# Mutating a minibinder against an Aeromicrobium phosphatase family protein

The target is a low molecular weight phosphatase family protein from Aeromicrobium.

Target sequence: MSHRILVVCTANVCRSPVIEAMLVQRLDGARHAVGSAGVRAPAGHPIDPDSAEQLRVRGLQVPAHAARQLTSDLVAEADLVLTATRAHRSDVLDLDPRALRRTFTALEFAGLVEGIEADGFAALVAQAAAARSTGPSDVDLVDPIGRSVQVHAEVAARIESAVTTIVAALGRVDS

Starting binder sequence: NENGYDYTEEDVEFIIEMFYLLDSGEEEEISDEEYKRLKSLLKNGSPESVDEVIELFAEEVSKQ

Computed backbone of the complex, before any changes:
Amino acid sequence: MSHRILVVCTANVCRSPVIEAMLVQRLDGARHAVGSAGVRAPAGHPIDPDSAEQLRVRGLQVPAHAARQLTSDLVAEADLVLTATRAHRSDVLDLDPRALRRTFTALEFAGLVEGIEADGFAALVAQAAAARSTGPSDVDLVDPIGRSVQVHAEVAARIESAVTTIVAALGRVDS
Amino acid sequence: NENGYDYTEEDVEFIIEMFYLLDSGEEEEISDEEYKRLKSLLKNGSPESVDEVIELFAEEVSKQ
């Protein structure tokens, strides 16, 4: 059974495509289907060139990406929603409040799951939701669009650290 | 207003009740007006207020 992970930011050209690309390239694609969307996406646009460069310098493939608008159907179909910021988390909940227990910022989720051992994907997500009060306080990713290479690199490094933790946690519960 | 609206105690209590109904599958108990209010609060709430109510609900559920 494949678990659907949806990654959300504003435009779906910087933060969410980088998170998606790192997850796709490190997770078992037979077990996880990763996609992304934006709250206000310029539909069809490719990944931002500076964000793409951050993937390349890390030895990762740059995906053939086309930005797309976040919809309630995408949220409903996802087993886990990871957002770039708390504001995006609120936007997802505004769109579908039923997603509460499966929607986190990426940084929040990474911090919550680091110490969790669970019997499978659904249990991991449920335990993360139950443990929210124990999570980290610095959970928003800066929007790097139009910013310096250094800002892009710092954002990508934070994403890479979070993805490493998430992939390890998902690997522990894959069965 | 980018910083958003800070929830009153009444707002927090309302959102918690709505989350309980949604989590328990009792959506039929939620009126159209209540749904509209819930979505408005989630959209307009400050990040800190939204974060607090999400954490409070998580604590409530974890004690069951």
């Amino acid at each position: 059974m494949s678990h659907r992970i949806l990654v959300v930011c504003t435009a779906n050209v910087c933060r969410s495509p980088v998170i998606e690309a790192m997850l796709v390239q490190r997770l078992d694609g037979a077990r996880h289907a990763v996609g992304s969307a934006g709250v206000r996406a310029p539909a069809g646009h490719p990944i931002d060139p500076d964000s793409a460069e951050q993937l390349r310098v890390r030895g990762l493939q740059v995906p053939a990406h086309a930005a797309r608008q976040l919809t309630s159907d995408l949220v409903a179909e996802a087993d886990l929603v990871l957002t770039a910021t708390r504001a995006h988390r609120s936007d997802v909940l505004d769109l579908d409040p039923r997603a509460l227990r499966r929607t986190f910022t990426a940084l929040e989720f990474a911090g919550l799951v680091e110490g969790i051992e669970a019997d499978g994907f659904a249990a991991l997500v449920a335990q993360a939701a139950a443990a929210r009060s124990t999570g980290p306080s610095d959970v928003d990713l800066v929007d790097p669009i139009g910013r310096s290479v250094q800002v892009h690199a710092e954002v990508a490094a934070r994403i890479e650290s979070a993805v490493t933790t998430i992939v390890a946690a998902l690997g522990r519960v894959d069965s | 207003n980018e910083n958003g609206y800070d929830y009153t105690e009444e707002d927090v209590e309302f959102i918690i009740e709505m989350f309980y109904l949604l989590d328990s599958g009792e959506e039929e108990e939620i009126s159209d007006e209540e749904y509209k209010r819930l979505k408005s609060l989630l959209k307009n709430g400050s990040p800190e207020s939204v974060d607090e109510v999400i954490e409070l609900f998580a604590e409530e559920v974890s004690k069951q």

All the structures and binding effects described here are computed, and none has been measured.

## Variant 1: L38F+L42Y

In silico, L38F+L42Y should sharply lower affinity relative to the starting design, our first baseline. Both leucines sit in the binder's second helix and rest against target Pro97, with Leu42 also reaching target Leu93. The variant cannot be placed reliably on the target. Two neighboring rings may crowd this patch, or the tyrosine hydroxyl may be costly to bury, but the pair doesn't separate these possibilities. Neither mutation is kept.

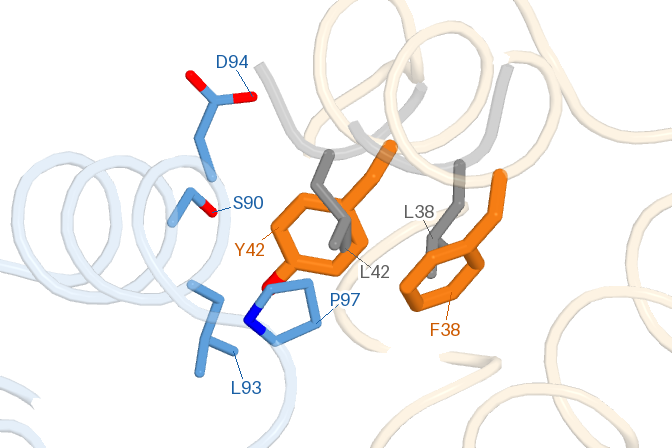
L42Y and L38F near target Ser90, Leu93, Asp94 and Pro97, with old side chains gray, new ones orange and target residues blue. Only one of the repeated predictions is pictured each time, with dashes for its possible hydrogen bonds; only those that persist from model to model count as bonds in the text.

## Variant 2: K39N+P47Y

When you put K39N+P47Y into the binder, predicted affinity holds roughly steady. Binder position 39, in helix 2, only grazes the target with either side chain. In helix 3, Pro47 lies against target Arg86, whereas Tyr47 meets target Ala87. Binder Lys43 also gains a backbone hydrogen bond to target Asp94, but these shifts bring no clear benefit, and the baseline stays.

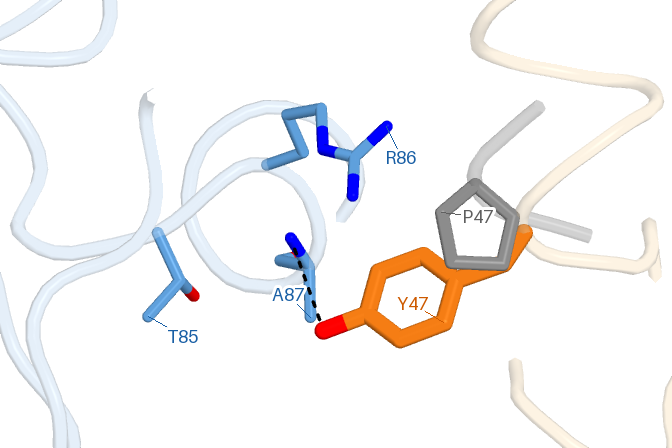
P47Y beside target Thr85, Arg86 and Ala87.

## Variant 3: L42A+F57W

In the L42A+F57W variant, modelled binding is far weaker than in the baseline. Alanine removes most of the side chain that covers target Leu93 and Pro97, while tryptophan enlarges the helix 3 ring that meets target Leu100. No dependable bound arrangement emerges, so a cavity at one site and crowding at the other are only guesses. Both mutations are dropped.

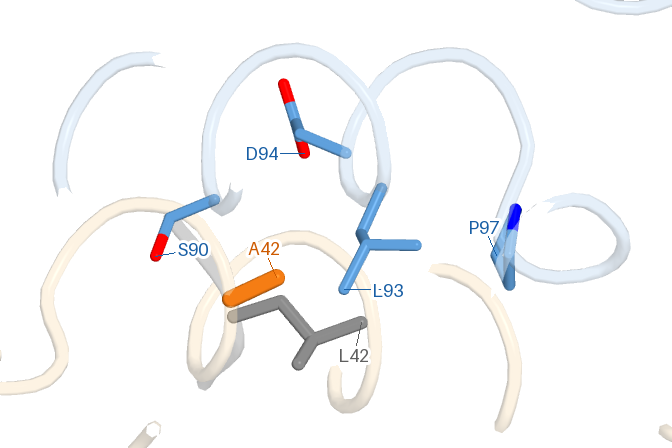
L42A with target Ser90, Leu93, Asp94 and Pro97.

## Variant 4: F19R

The prediction for F19R is a probable impairment of binding. Phe19, in the binder's first helix, makes a nonpolar contact with target Leu100. The model doesn't settle on how the variant binds, but a charged side chain is plausibly a poor replacement for a ring lying against leucine. The binder keeps Phe19.

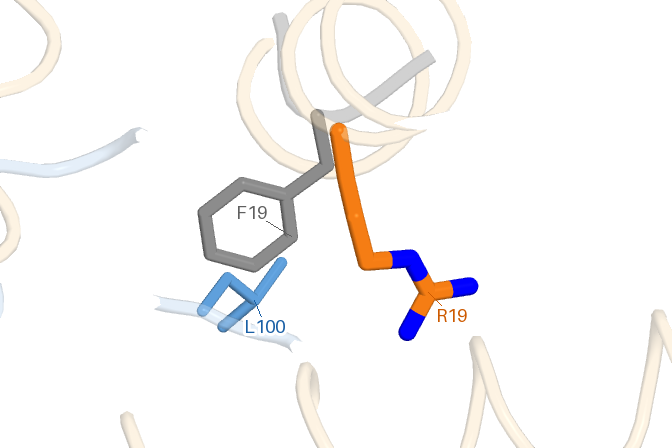
F19R next to target Leu100.

## Variant 5: L22Q+K43E

For L22Q+K43E, the predicted outcome is a large loss of affinity. In the baseline, Leu22 in binder helix 1 touches target Pro97, and Lys43 in helix 2 lies along target Asp94. The variant's own contacts are too uncertain to read. Glutamine would make a greasy contact polar, and glutamate would bring a negative charge up to an aspartate. Either could be responsible, and neither goes forward.

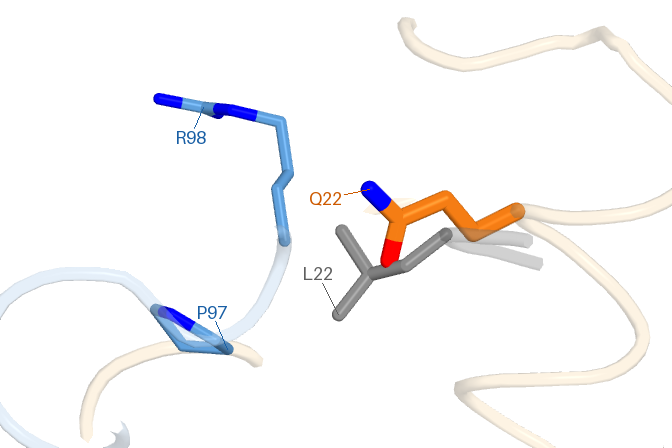
L22Q near target Pro97 and Arg98, with the variant superimposed on the earlier design's pose.

## Variant 6: L22I+L42F

Placed in the baseline, L22I+L42F shifts predicted binding favorably. Binder Ile22 keeps the contact with target Pro97 and adds target Arg98. Binder Phe42 covers target Leu93 and Asp94, where leucine covers Leu93 and Pro97, and binder Lys39 now settles against that proline.

Both mutations change shape while staying hydrophobic, which may give a closer fit, although neither can take the credit alone. The pair becomes part of the baseline.

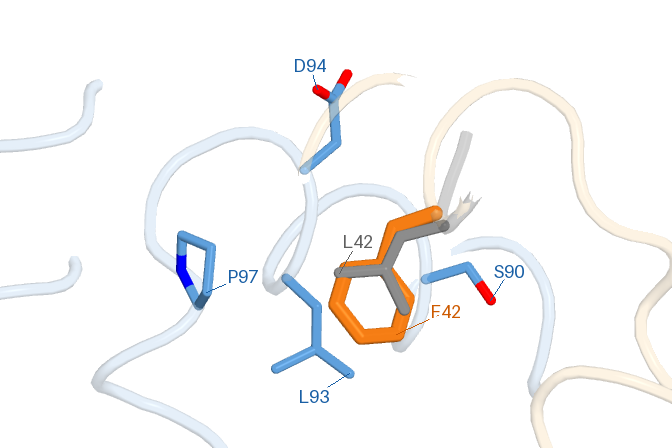
L42F among target Ser90, Leu93, Asp94 and Pro97.

## Variant 7: E55I

In silico, E55I should raise affinity for the target. In the current baseline, Glu55 in binder helix 3 touches only target Ser133, while isoleucine engages Arg132 as well. You might expect an acid to be the natural choice near arginine, but this glutamate forms no salt bridge. Arginine also has a hydrocarbon stem, which may suit a nonpolar neighbor. E55I is carried forward.

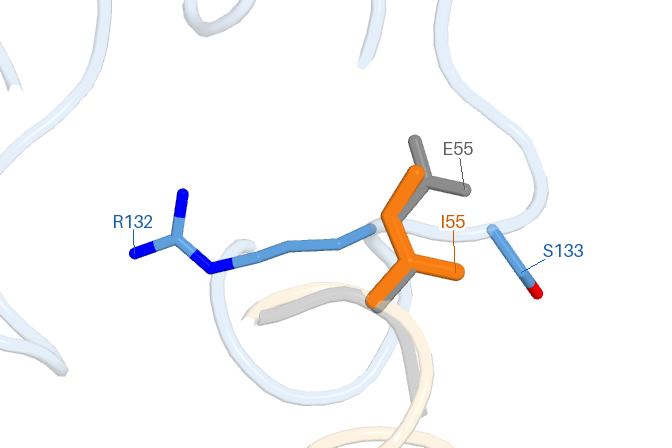
E55I alongside target Arg132 and Ser133.

## Variant 8: F42N

When you put F42N into the binder, computed affinity falls steeply. In this baseline's model, binder Phe42 spans target Leu93, Asp94 and Pro97, whereas asparagine merely brushes those residues and Ser90. Binder Lys39 also loses its contact with target Pro97, as does binder Ala58 with target Ala130. A small polar side chain apparently cannot fill this site, and the interface loosens elsewhere too. Phe42 stays in the binder.

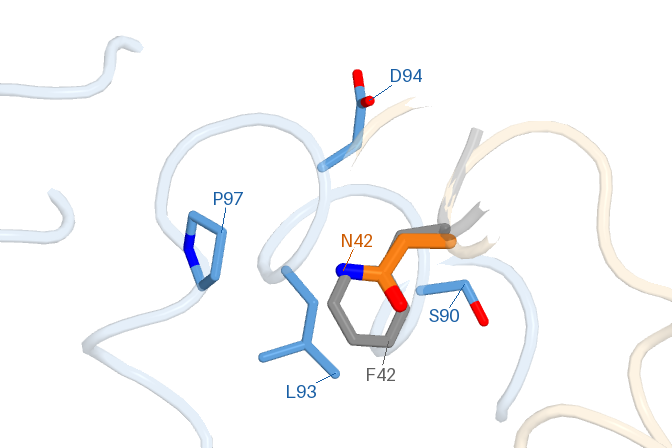
F42N facing target Ser90, Leu93, Asp94 and Pro97.

## Variant 9: K43P

With K43P, binding is expected to be far weaker than in the baseline. The mutation removes the lysine that lies along target Asp94, and no trustworthy complex results. Proline lacks a backbone amide hydrogen and restricts the chain's geometry, so it may distort binder helix 2 right beside Phe42. It is discarded.

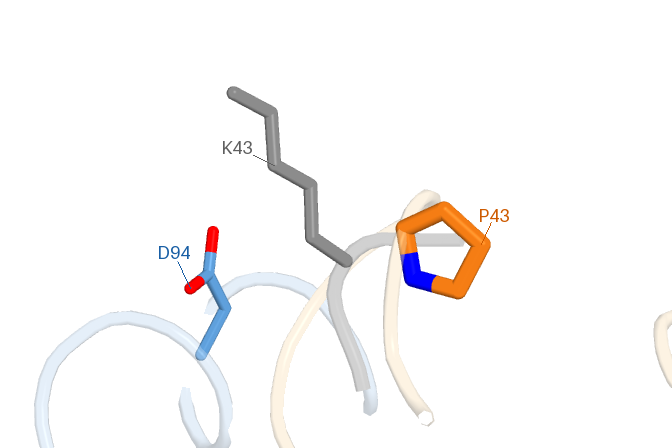
K43P near target Asp94, with the variant overlaid on the earlier design's pose.

## Variant 10: I54T+F57Y

I54T+F57Y is modelled as a probable setback for binding. In binder helix 3, Ile54 reaches target Arg89, Leu100 and Arg132, but threonine retains only Leu100. Binder position 57 meets that same leucine with either ring. The lost contacts point toward the smaller, more polar threonine as the cause, though this pair alone can't establish it. The baseline is unchanged.

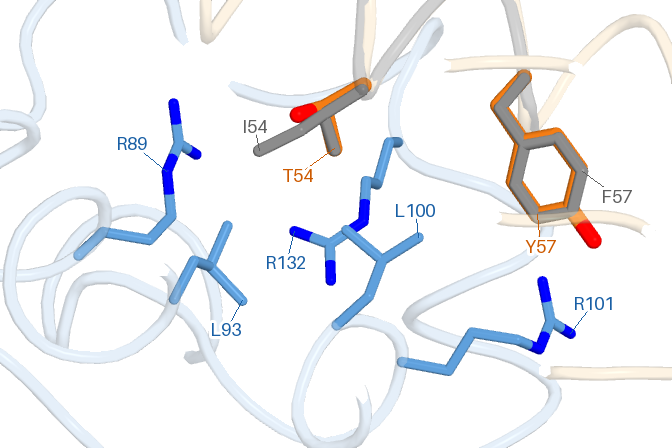
I54T and F57Y with target Arg89, Leu93, Leu100, Arg101 and Arg132.

## Variant 11: Y35M

For Y35M, the predicted outcome is a gain of affinity. Tyr35, in binder helix 2, sits against target Pro97 and hydrogen-bonds to target Arg98. Methionine keeps the proline contact and gives up the hydrogen bond, so the contacts alone don't explain the gain. A flexible side chain may simply fit more comfortably here. Y35M joins the baseline.

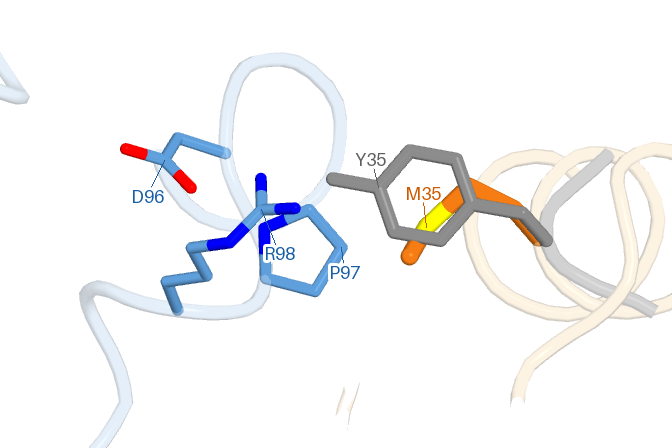
Y35M beside target Asp96, Pro97 and Arg98.

## Variant 12: E27D+K43R

Added to the baseline, E27D+K43R moves computed binding in a favorable direction. Binder Glu27, in a loop, already forms a salt bridge with target Arg98, and the shorter aspartate keeps it while also nestling against that residue. Binder Arg43 preserves lysine's contact with target Asp94 and adds a salt bridge to it.

Neither charge changes, so the benefit probably comes from the geometry of one or both pairings. The two mutations are kept together.

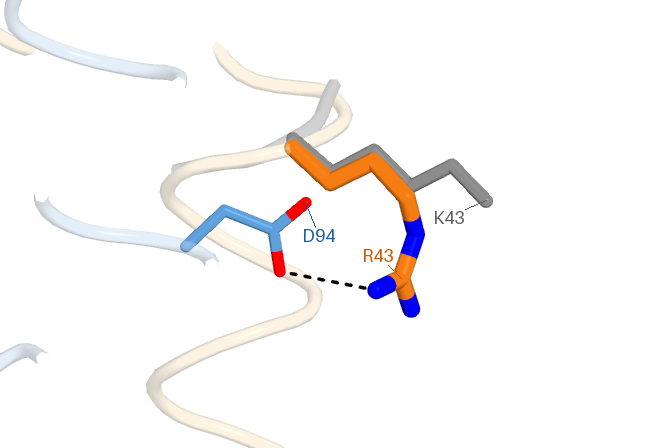
K43R next to target Asp94.

## Variant 13: I30M

In silico, I30M should not appreciably alter affinity. This binder loop position has no consistent contact with the target as either isoleucine or methionine, which fits a neutral result. The mutation is not adopted.

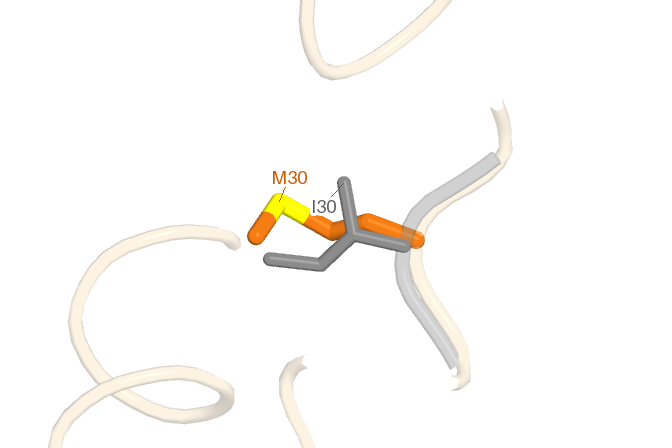
I30M, with no target residue near enough to draw.

## Variant 14: F42I+I54V

When you introduce F42I+I54V, predicted affinity falls. Binder Ile42 still covers target Leu93 and Asp94, and adds Ser90. Binder Val54, one carbon shorter than isoleucine, holds target Leu100 and Arg132 but no longer reaches Arg89. Elsewhere, binder Ile55 loses target Arg132, while binder Asp51 gains a close contact with target Arg86.

Thinner packing along helix 3 would agree with variant 10, but losing the ring at binder position 42 may also matter. Both mutations are left out.

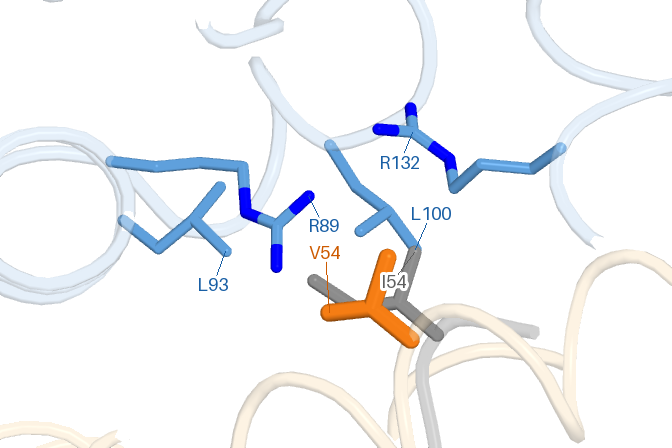
I54V among target Arg89, Leu93, Leu100 and Arg132.

## Variant 15: F57Y

In the F57Y variant, modelled binding is about as strong as in the baseline. Tyrosine keeps the ring against target Leu100. Elsewhere, binder Asp23 gains packing against target Arg101, and target Arg86 picks up a contact from binder Pro47 and a salt bridge from binder Glu48, without a clear net benefit.

Tolerance of tyrosine here strengthens the case that I54T causes the loss in variant 10, although the baseline has changed in between. The binder retains Phe57.

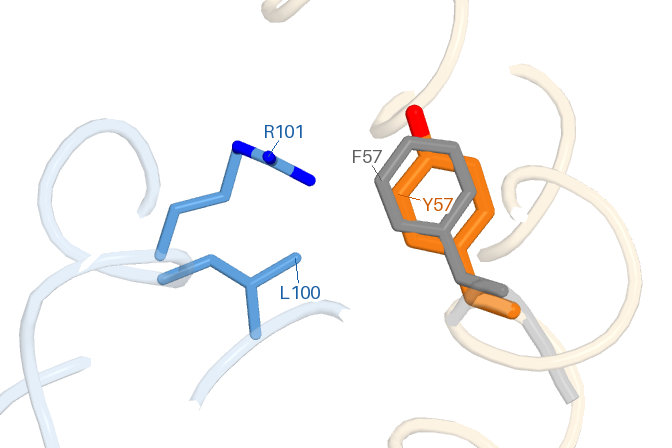
F57Y beside target Leu100 and Arg101.

## Variant 16: E29K+L56R

E29K+L56R is a probable wash for predicted binding. Binder positions 29, in a loop, and 56, in helix 3, make no lasting contact with the target before or after mutation. The added positive charge presumably lies too far from the interface to matter, and neither change is kept.

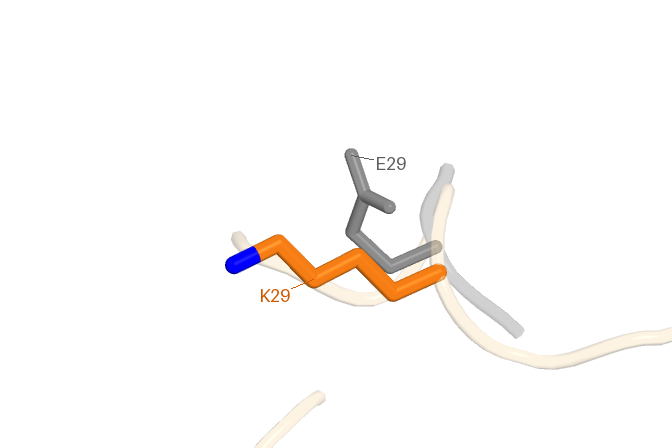
E29K, with no target residue within drawing range.

## The final design and what this target wants

The best design is variant 12, which carries L22I+E27D+Y35M+L42F+K43R+E55I relative to the start. It is predicted to bind far better than the starting design, and its interface is modelled with confidence.

Final binder sequence: NENGYDYTEEDVEFIIEMFYLIDSGEDEEISDEEMKRLKSLFRNGSPESVDEVIILFAEEVSKQ

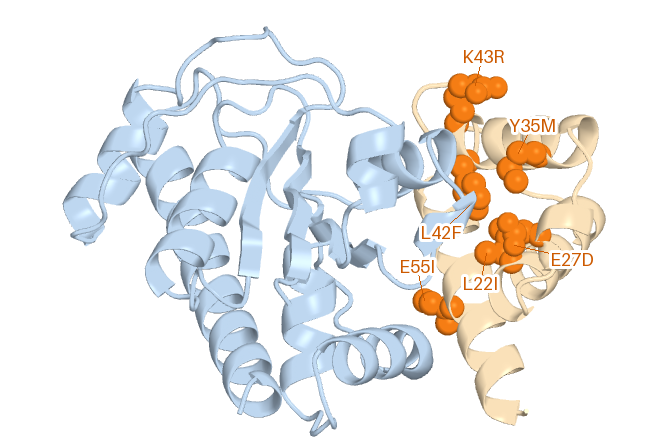
The whole final complex, with the target pale blue, the binder pale orange and side chains that differ from the start as orange spheres.

The predictions favor a hydrophobic cover over target Leu93, Pro97 and Leu100. Binder Phe42 lies on Leu93, binder Ile22, Met35 and Leu38 join Lys39 around Pro97, and binder Phe19, Ile54 and Phe57 meet Leu100. Position 57 accepts tyrosine too. Nonpolar contact also appears useful against target Arg89 and Arg132, where binder Ile54 reaches both and Ile55 adds to the contact with Arg132.

Around that patch, the models favor complementary charges. Binder Asp27 pairs with target Arg98 and binder Arg43 with target Asp94. Two binder acids that are never mutated complete the pattern: Asp23 pairs with target Arg101, and Asp51 with target Arg86 and Arg89.

On the binder, the predictions argue most directly against a small polar residue at 42, proline at 43 and arginine at 19. Paired mutations give less certain warnings against shrinking Ile54, combining a polar residue at 22 with an acid at 43, and making the large size changes of L38F+L42Y or L42A+F57W. The favored mutations mostly keep a site nonpolar or keep its charge while adjusting its shape, and changes away from the interface make little predicted difference.